Student: The target is the bacterial tRNA threonylcarbamoyladenosine biosynthesis protein TsaE: MREYTLSQLEEAALQWWRELPRGAVVWLTGDLGTGKTTLVQAFTRAANATPATSPSFALVHEYASPEGPLIHVDCYRLRRPEEALDLDLPELGRRARLLFIEWPERAVPFVPAPDLHLKLFYGSSPDRRRIEGSR

The starting binder is a nanobody, numbered sequentially along its chain: QVQLVESGGGVVQPGRSLRLSCAASGFTFNILSMGWYRQAPGKQRELVARIIIVLNIINYADSVKGRFTISRDNSKNTMYLQMNSLKPEDTAVYYCAAFVRENRRNMSRHWGQGTQVTVSS

Predicted complex (target, then binder):
């Protein structure tokens, strides 16, 4: 587990981007406000990605990159796990360069297992976060 | 190879019944959910009914509640849709679908070829 400032988060995202293979699934877990969405955006900057419209679902955000789309699925508002069946996660996973799943526990057992699970915690000060990564 | 084969479609008058069958074969993986979807001309494919096998619950679209019943014969890996009190609005191609976990990482959704249901006077 390591503690990160915002700038260190950018460097970490670049490192993870370089290490993760095409089609990798990244789980993002942690309490509200620990920076899960901020971390996704650090990945999009590392990938030189820009927002693309995803008209099908409000919970799905897509970013176009030279290496293929980064797809972010935010499961926070799922009321029941089976609602995840409506997101067509297998199709999203097939076309994604990286698939990020925020709040994946809300969608178990209908989500793929991760290639990288990033657990975010508040750090020692308001501008720092602790991140535990596991494969 | 996973295959889903629908049968039981046809042309019927309003108020009549049909029973659709979906025979599943080639499944060597965990089936998490099986269901029926339909697509009318010019419309998007929509859920009609599904059995969420892993959670042992059933979902119905509001438009079919009380008229349609989904069921499954576990011993034959066959799913059924009993469609009572059919209306012209039920006219569509009906598709069987299965949502499958192939391993801890991979999931897939499989579709049948569809069977036409036409409700007309």
């Amino acid at each position: 587990m390591r503690e990160y400032t915002l700038s260190q988060l950018e460097e970490a995202a670049l490192q993870w981007w370089r290490e993760l293979p095409r089609g990798a699934v990244v789980w993002l877990t942690g309490d509200l406000g620990t920076g899960k969405t901020t971390l996704v955006q650090a990945f999009t900057r590392a990938a030189n990605a820009t927002p693309a419209t995803s008209p099908s679902f409000a919970l799905v955000h897509e970013y176009a990159s030279p290496e293929g789309p980064l797809i972010h699925v935010d499961c926070y508002r799922l009321r029941r796990p089976e609602e995840a069946l409506d997101l067509d996660l297998p199709e999203l996973g097939r076309r994604a360069r990286l698939l990020f799943i925020e709040w994946p526990e809300r969608a178990v057992p209908f989500v793929p297992a991760p290639d990288l699970h990033l657990k975010l915690f508040y750090g020692s000060s308001p501008d720092r976060r602790r991140i535990e990564g596991s494969r | 190879q996973v295959q889903l084969v629908e049968s039981g479609g046809g042309v019927v008058q309003p108020g009549r019944s049909l029973r659709l069958s979906c025979a599943a074969s080639g499944f060597t993986f965990n089936i998490l959910s099986m269901g029926w979807y339909r697509q009318a001309p010019g419309k998007q494919r929509e859920l009609v009914a599904r059995i969420i096998i892993v959670l042992n619950i059933i979902n119905y679209a509001d438009s079919v509640k009380g008229r349609f019943t989904i069921s499954r014969d576990n011993s034959k890996n066959t799913m059924y849709l009993q469609m009572n009190s059919l209306k012209p609005e039920d006219t569509a191609v009906y598709y069987c679908a299965a949502f499958v976990r192939e391993n801890r990482r991979n999931m897939s959704r499989h579709w049948g070829q569809g069977t036409q249901v036409t409700v007309s006077s």

Tutor: Every structure and effect discussed here is computed rather than measured.

Student: Does changing the binder's isoleucine 57 to arginine weaken its hold on the target?

Tutor: No, the predicted hold becomes firmer. In CDR2, Ile57 rests against the target's Glu82 but cannot answer its charge. Arginine forms a salt bridge with it, which apparently outweighs having the target's positive Arg80 nearby. This candidate becomes the incumbent, the design that further substitutions build on.

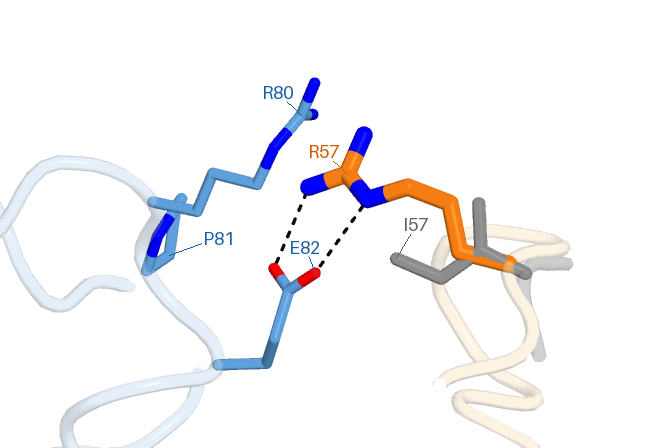
Isoleucine 57 to arginine beside target Arg80 and Glu82, with the old side chain gray, the new one orange and target residues blue. Dashes in these pictures mark polar contacts in a single prediction; the description keeps to bonds found in a majority of the models.

Student: Do leucine 55 to valine and serine 108 to glutamate together favor or disfavor binding?

Tutor: They strongly disfavor predicted binding. The nanobody sits differently, with CDR2 position 55 leaving the target's Phe110 for its Asp88, Glu91, Leu92 and Arg95. In CDR3, Ser108 grazes target Pro90, whereas Glu108 grazes target Arg79. Either substitution could be responsible.

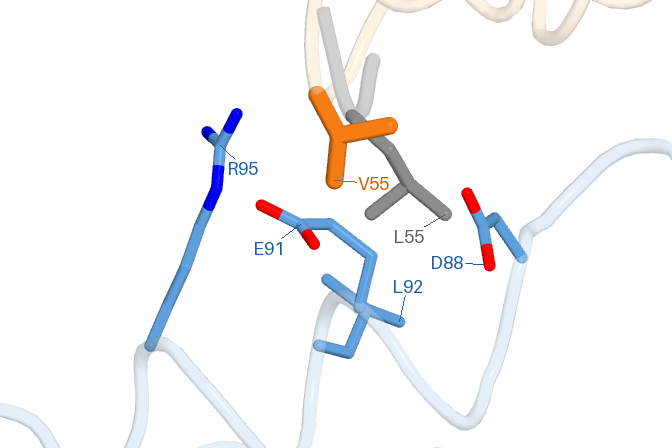
Leucine 55 to valine near target Asp88, Glu91, Leu92 and Arg95, with the old binder laid onto the new pose.

Student: Is arginine 109 to glutamate a gain, a loss or neutral for binding?

Tutor: A predicted loss. Arg109 in CDR3 donates a hydrogen bond to the backbone of target Leu85. Glutamate gives that up and brings a negative charge near target Asp88, which probably repels it.

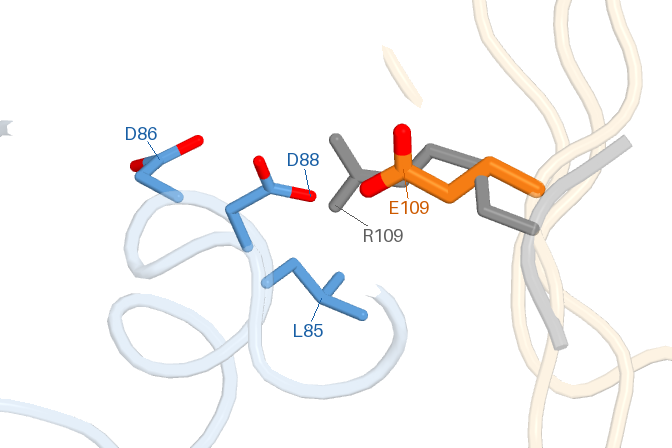
Arginine 109 to glutamate with target Leu85, Asp86 and Asp88.

Student: Does leucine 32 to phenylalanine loosen the hold?

Tutor: Yes, the modelled hold is much weaker. Leu32 in CDR1 lies against target Phe110. Phenylalanine keeps that contact and also reaches target Pro109, so the contacts do not explain the drop. The ring may simply be too bulky.

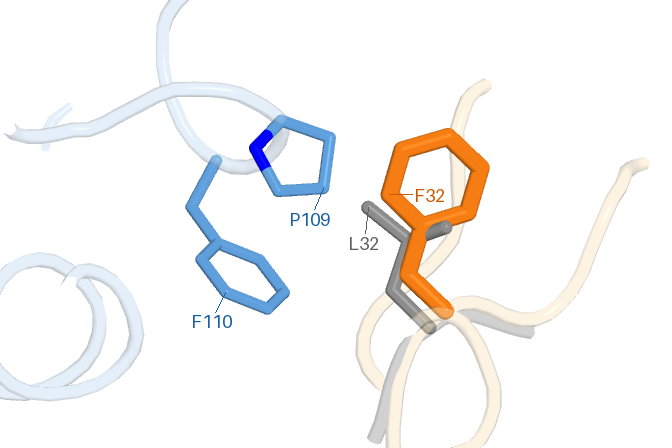
Leucine 32 to phenylalanine beside target Pro109 and Phe110.

Student: How does binding fare with arginine 50 to methionine plus serine 108 to asparagine?

Tutor: It is predicted to suffer badly. Arg50 in CDR2 makes a salt bridge with target Asp86, hydrogen bonds to the Glu82 backbone and leans on Leu85, while binder Ser108 only brushes target Pro90. The candidate has no reliable placement on the target. Losing the arginine is the likely cause, though this pair cannot establish that.

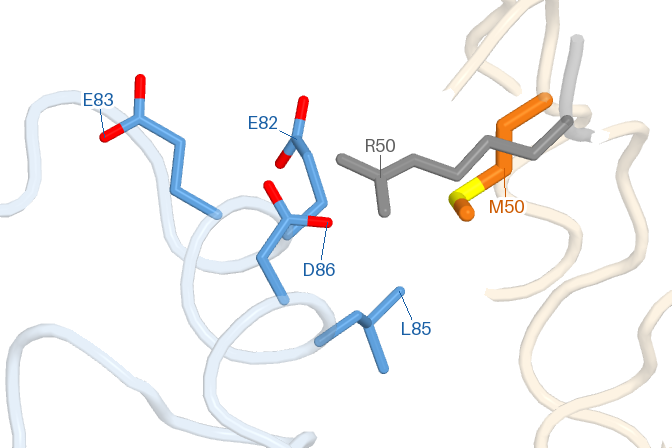
Arginine 50 to methionine with target Glu82, Leu85 and Asp86.

Student: How would you label arginine 101 to leucine: gain, loss or neutral?

Tutor: A loss in computed binding. Arg101 in CDR3 hydrogen bonds to the target backbone at Pro109 and Val111. Leucine's side chain has no donor and finds no lasting contact.

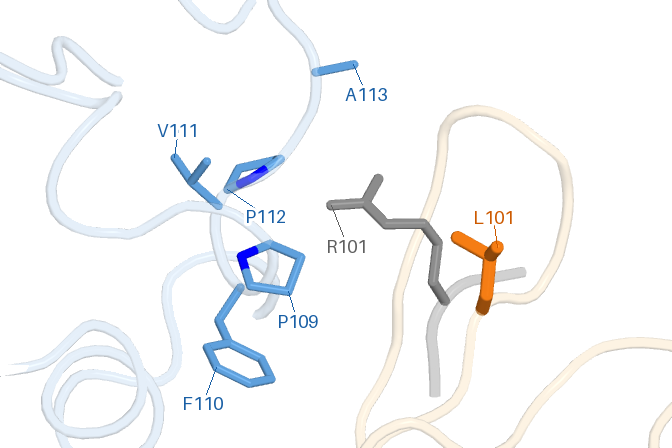
Arginine 101 to leucine along target Pro109 through Ala113.

Student: Is the hold reduced by isoleucine 52 to asparagine?

Tutor: Yes, the predicted hold falls sharply. Ile52 in CDR2 nestles against target Glu82 and Phe110, and with asparagine no convincing bound arrangement emerges. A polar amide is probably a poor replacement for hydrocarbon next to that aromatic ring.

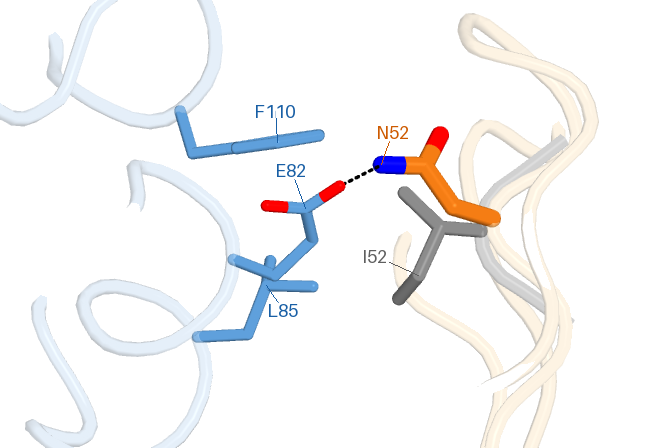
Isoleucine 52 to asparagine among target Glu82, Leu85 and Phe110.

Student: Does arginine 101 to histidine help or hinder binding?

Tutor: It hinders modelled binding. The backbone hydrogen bonds to target Pro109 and Val111 disappear again, with nothing steady in their place. Histidine can donate a hydrogen bond, so this result and the leucine one suggest that the position needs reach as well as a donor.

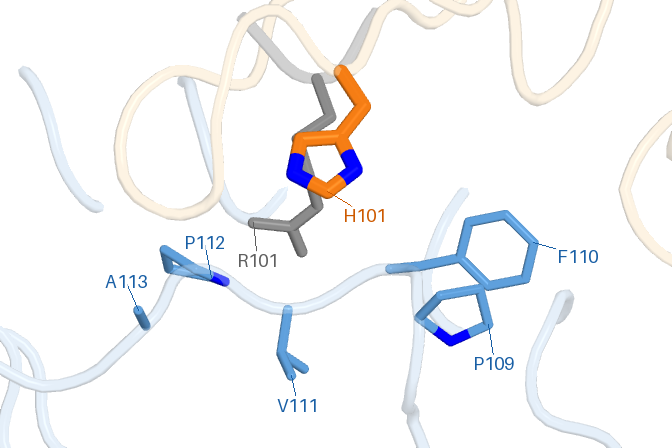
Arginine 101 to histidine along target Pro109 through Ala113.

Student: Gain, loss or neutral for phenylalanine 99 to tyrosine with methionine 107 to leucine?

Tutor: About neutral in the prediction, so the incumbent stays. Both sit in CDR3. Tyr99 keeps phenylalanine's contacts with target Leu85 and Pro90, and also touches Phe110 and hydrogen bonds to its backbone. Leu107, like methionine, covers target Phe110, Val111 and Pro112. The added contacts bring no evident net benefit.

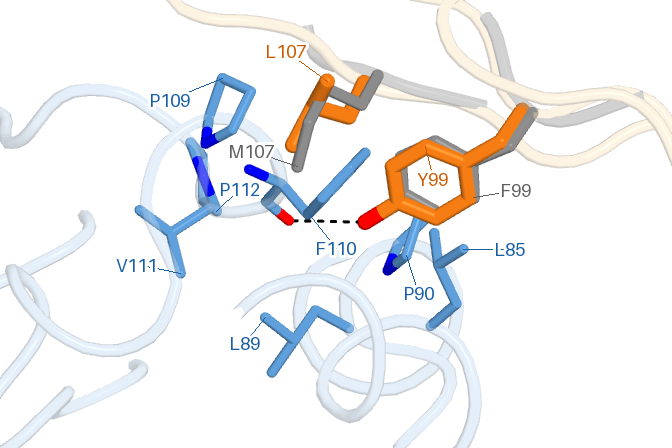
Phenylalanine 99 to tyrosine and methionine 107 to leucine with target Leu85, Pro90 and Phe110 through Pro112.

Student: Do leucine 32 to tyrosine and serine 108 to glutamate weaken the hold?

Tutor: Yes, the expected hold is far weaker. The incumbent's Leu32 meets target Phe110 and its Ser108 skims target Pro90, but this candidate cannot be placed with confidence. That fits a dislike of rings at binder position 32, although Glu108 also appears in an earlier large loss.

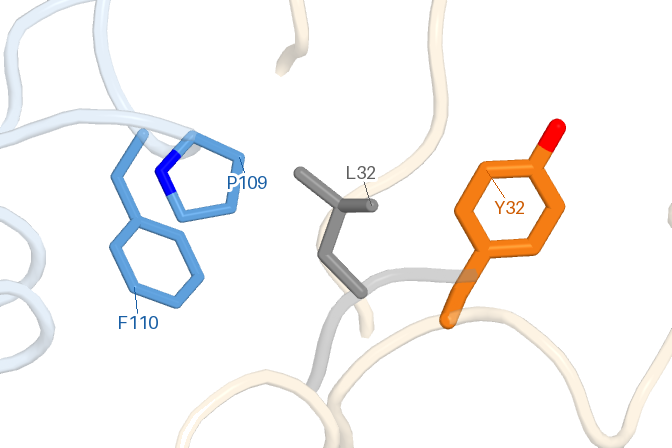
Leucine 32 to tyrosine near target Pro109 and Phe110, with the candidate laid onto the incumbent's pose.

Student: Does arginine 50 to glutamate favor or disfavor binding?

Tutor: It heavily disfavors predicted binding. No trustworthy pose remains. The arginine that pairs with target Asp86 becomes an acid that would face an acidic patch. Together with the methionine candidate, this suggests that positive charge matters here.

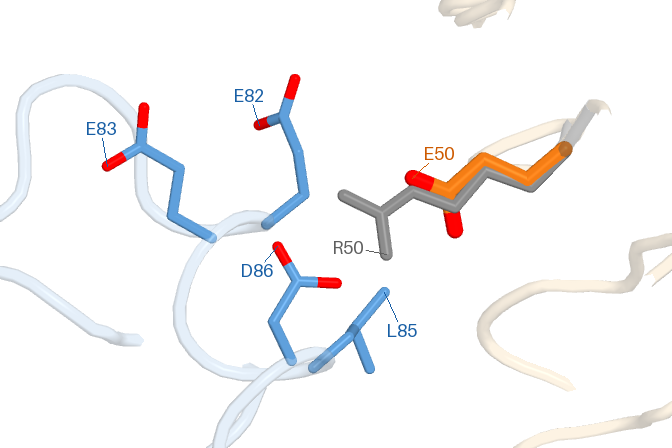
Arginine 50 to glutamate near target Glu82, Glu83 and Asp86, with the candidate laid onto the incumbent's pose.

Student: Which label fits leucine 55 to methionine?

Tutor: Roughly neutral for computed binding, and the incumbent is kept. Methionine preserves leucine's contact with target Phe110 and adds Pro81. Either hydrophobic side chain seems to serve.

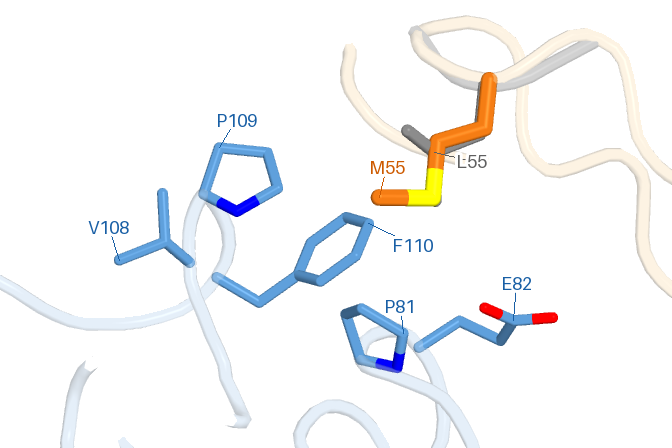
Leucine 55 to methionine beside target Pro81 and Phe110.

Student: Does the hold slacken with valine 54 to proline and arginine 109 to serine?

Tutor: No, the predicted hold becomes much firmer, and both substitutions join Arg57 in the new incumbent. In CDR2, Val54 touches target Pro109 and Phe110, while proline has no steady partner. Ser109 trades arginine's bond to the target's Leu85 backbone for a hydrogen bond to Asp88 and contact with Pro90.

Elsewhere, the binder's framework residue Tyr37 now meets target Asp86, and its Phe99 and framework Trp111 engage target Asp88, the latter by a hydrogen bond. Binder Arg50, Leu55 and Phe99 let go of target Leu85, Phe110 and Pro90, respectively. The small serine may let the framework approach the aspartates, but proline could contribute too.

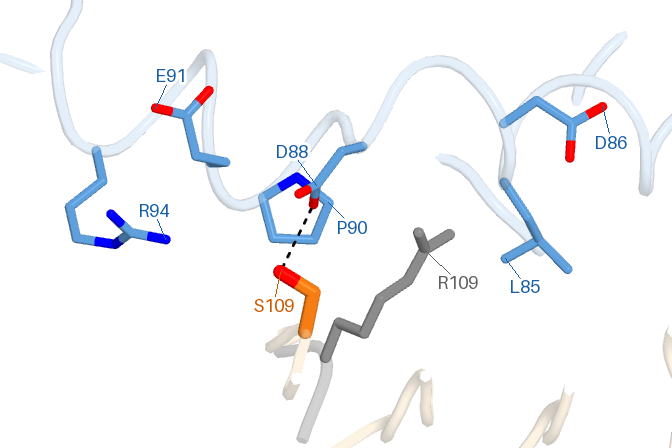
Arginine 109 to serine with target Leu85, Asp86, Asp88 and Pro90.

Student: Is binding helped or hindered by arginine 57 to threonine with serine 109 to tyrosine?

Tutor: Modelled binding is greatly hindered. Thr57 loses the salt bridge to target Glu82, and Tyr109 bonds to the target's Leu85 backbone instead of Asp88. The pose shifts, restoring some older contacts but parting binder Tyr37 from target Asp86 and binder Phe99 from target Asp88. The effects of the two substitutions cannot be separated.

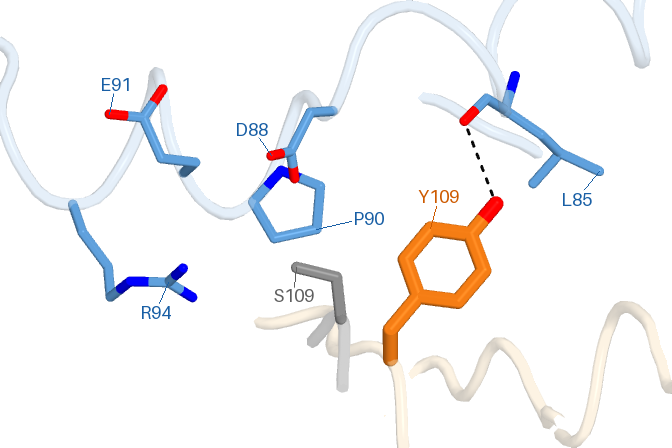
Serine 109 to tyrosine with target Leu85, Asp88 and Pro90.

Student: And is serine 109 to glutamate a gain, a loss or neutral?

Tutor: A large predicted loss. Serine's contacts with target Asp88 and Pro90 give way to a faint touch on Arg94. The binder shifts, and its Tyr37 and Phe99 again lose the aspartates. Glutamate does worse than both arginine and serine here, plausibly through repulsion by target Asp88.

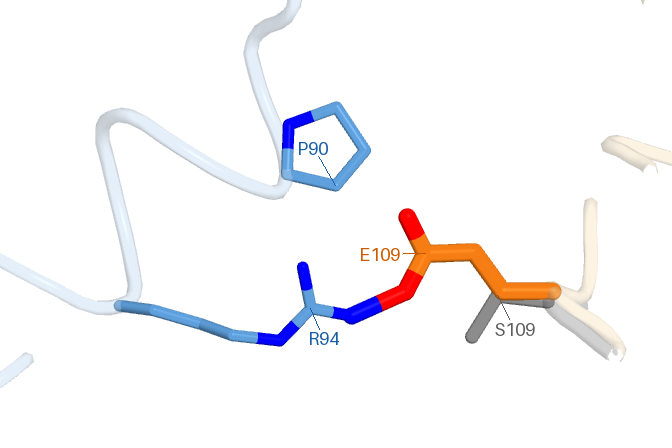
Serine 109 to glutamate near target Pro90 and Arg94, with the old binder laid onto the new pose.

Student: Which design is best overall?

Tutor: The one carrying valine 54 to proline, isoleucine 57 to arginine and arginine 109 to serine. It is predicted to bind far better than the start, with a confidently modelled interface: QVQLVESGGGVVQPGRSLRLSCAASGFTFNILSMGWYRQAPGKQRELVARIIIPLNRINYADSVKGRFTISRDNSKNTMYLQMNSLKPEDTAVYYCAAFVRENRRNMSSHWGQGTQVTVSS

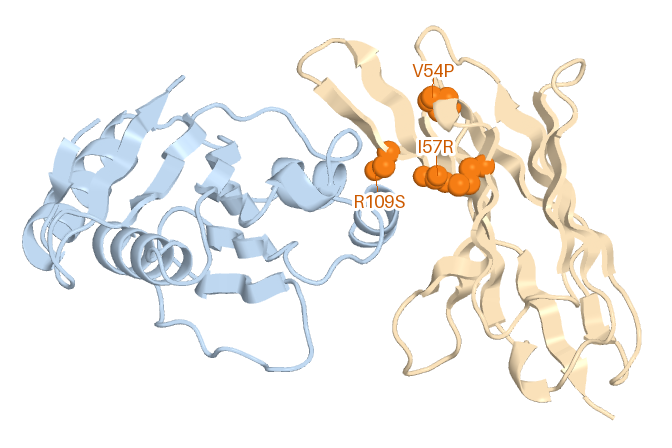
The final complex, with the target pale blue, the binder pale orange and the side chains that differ from the start as orange spheres.

Student: What does this target want from a binder?

Tutor: The predictions favor positive charges and hydrogen bond donors facing its acids: binder Arg57 at target Glu82, Arg50 and Tyr37 at target Asp86, and a small Ser109 with Trp111 at target Asp88. Binder Arg105 also pairs with target Asp115, although it, Tyr37 and Trp111 are never varied.

Around target Phe110 they favor nonaromatic, hydrophobic side chains at binder positions 32, 52 and 107. The binder's aromatic Phe99 covers target Leu85, and its long Arg101 reaches the backbone of target Pro109. On the binder, they argue against glutamate at 50 or 109, a ring at 32, a polar amide at 52 and shorter side chains at 101.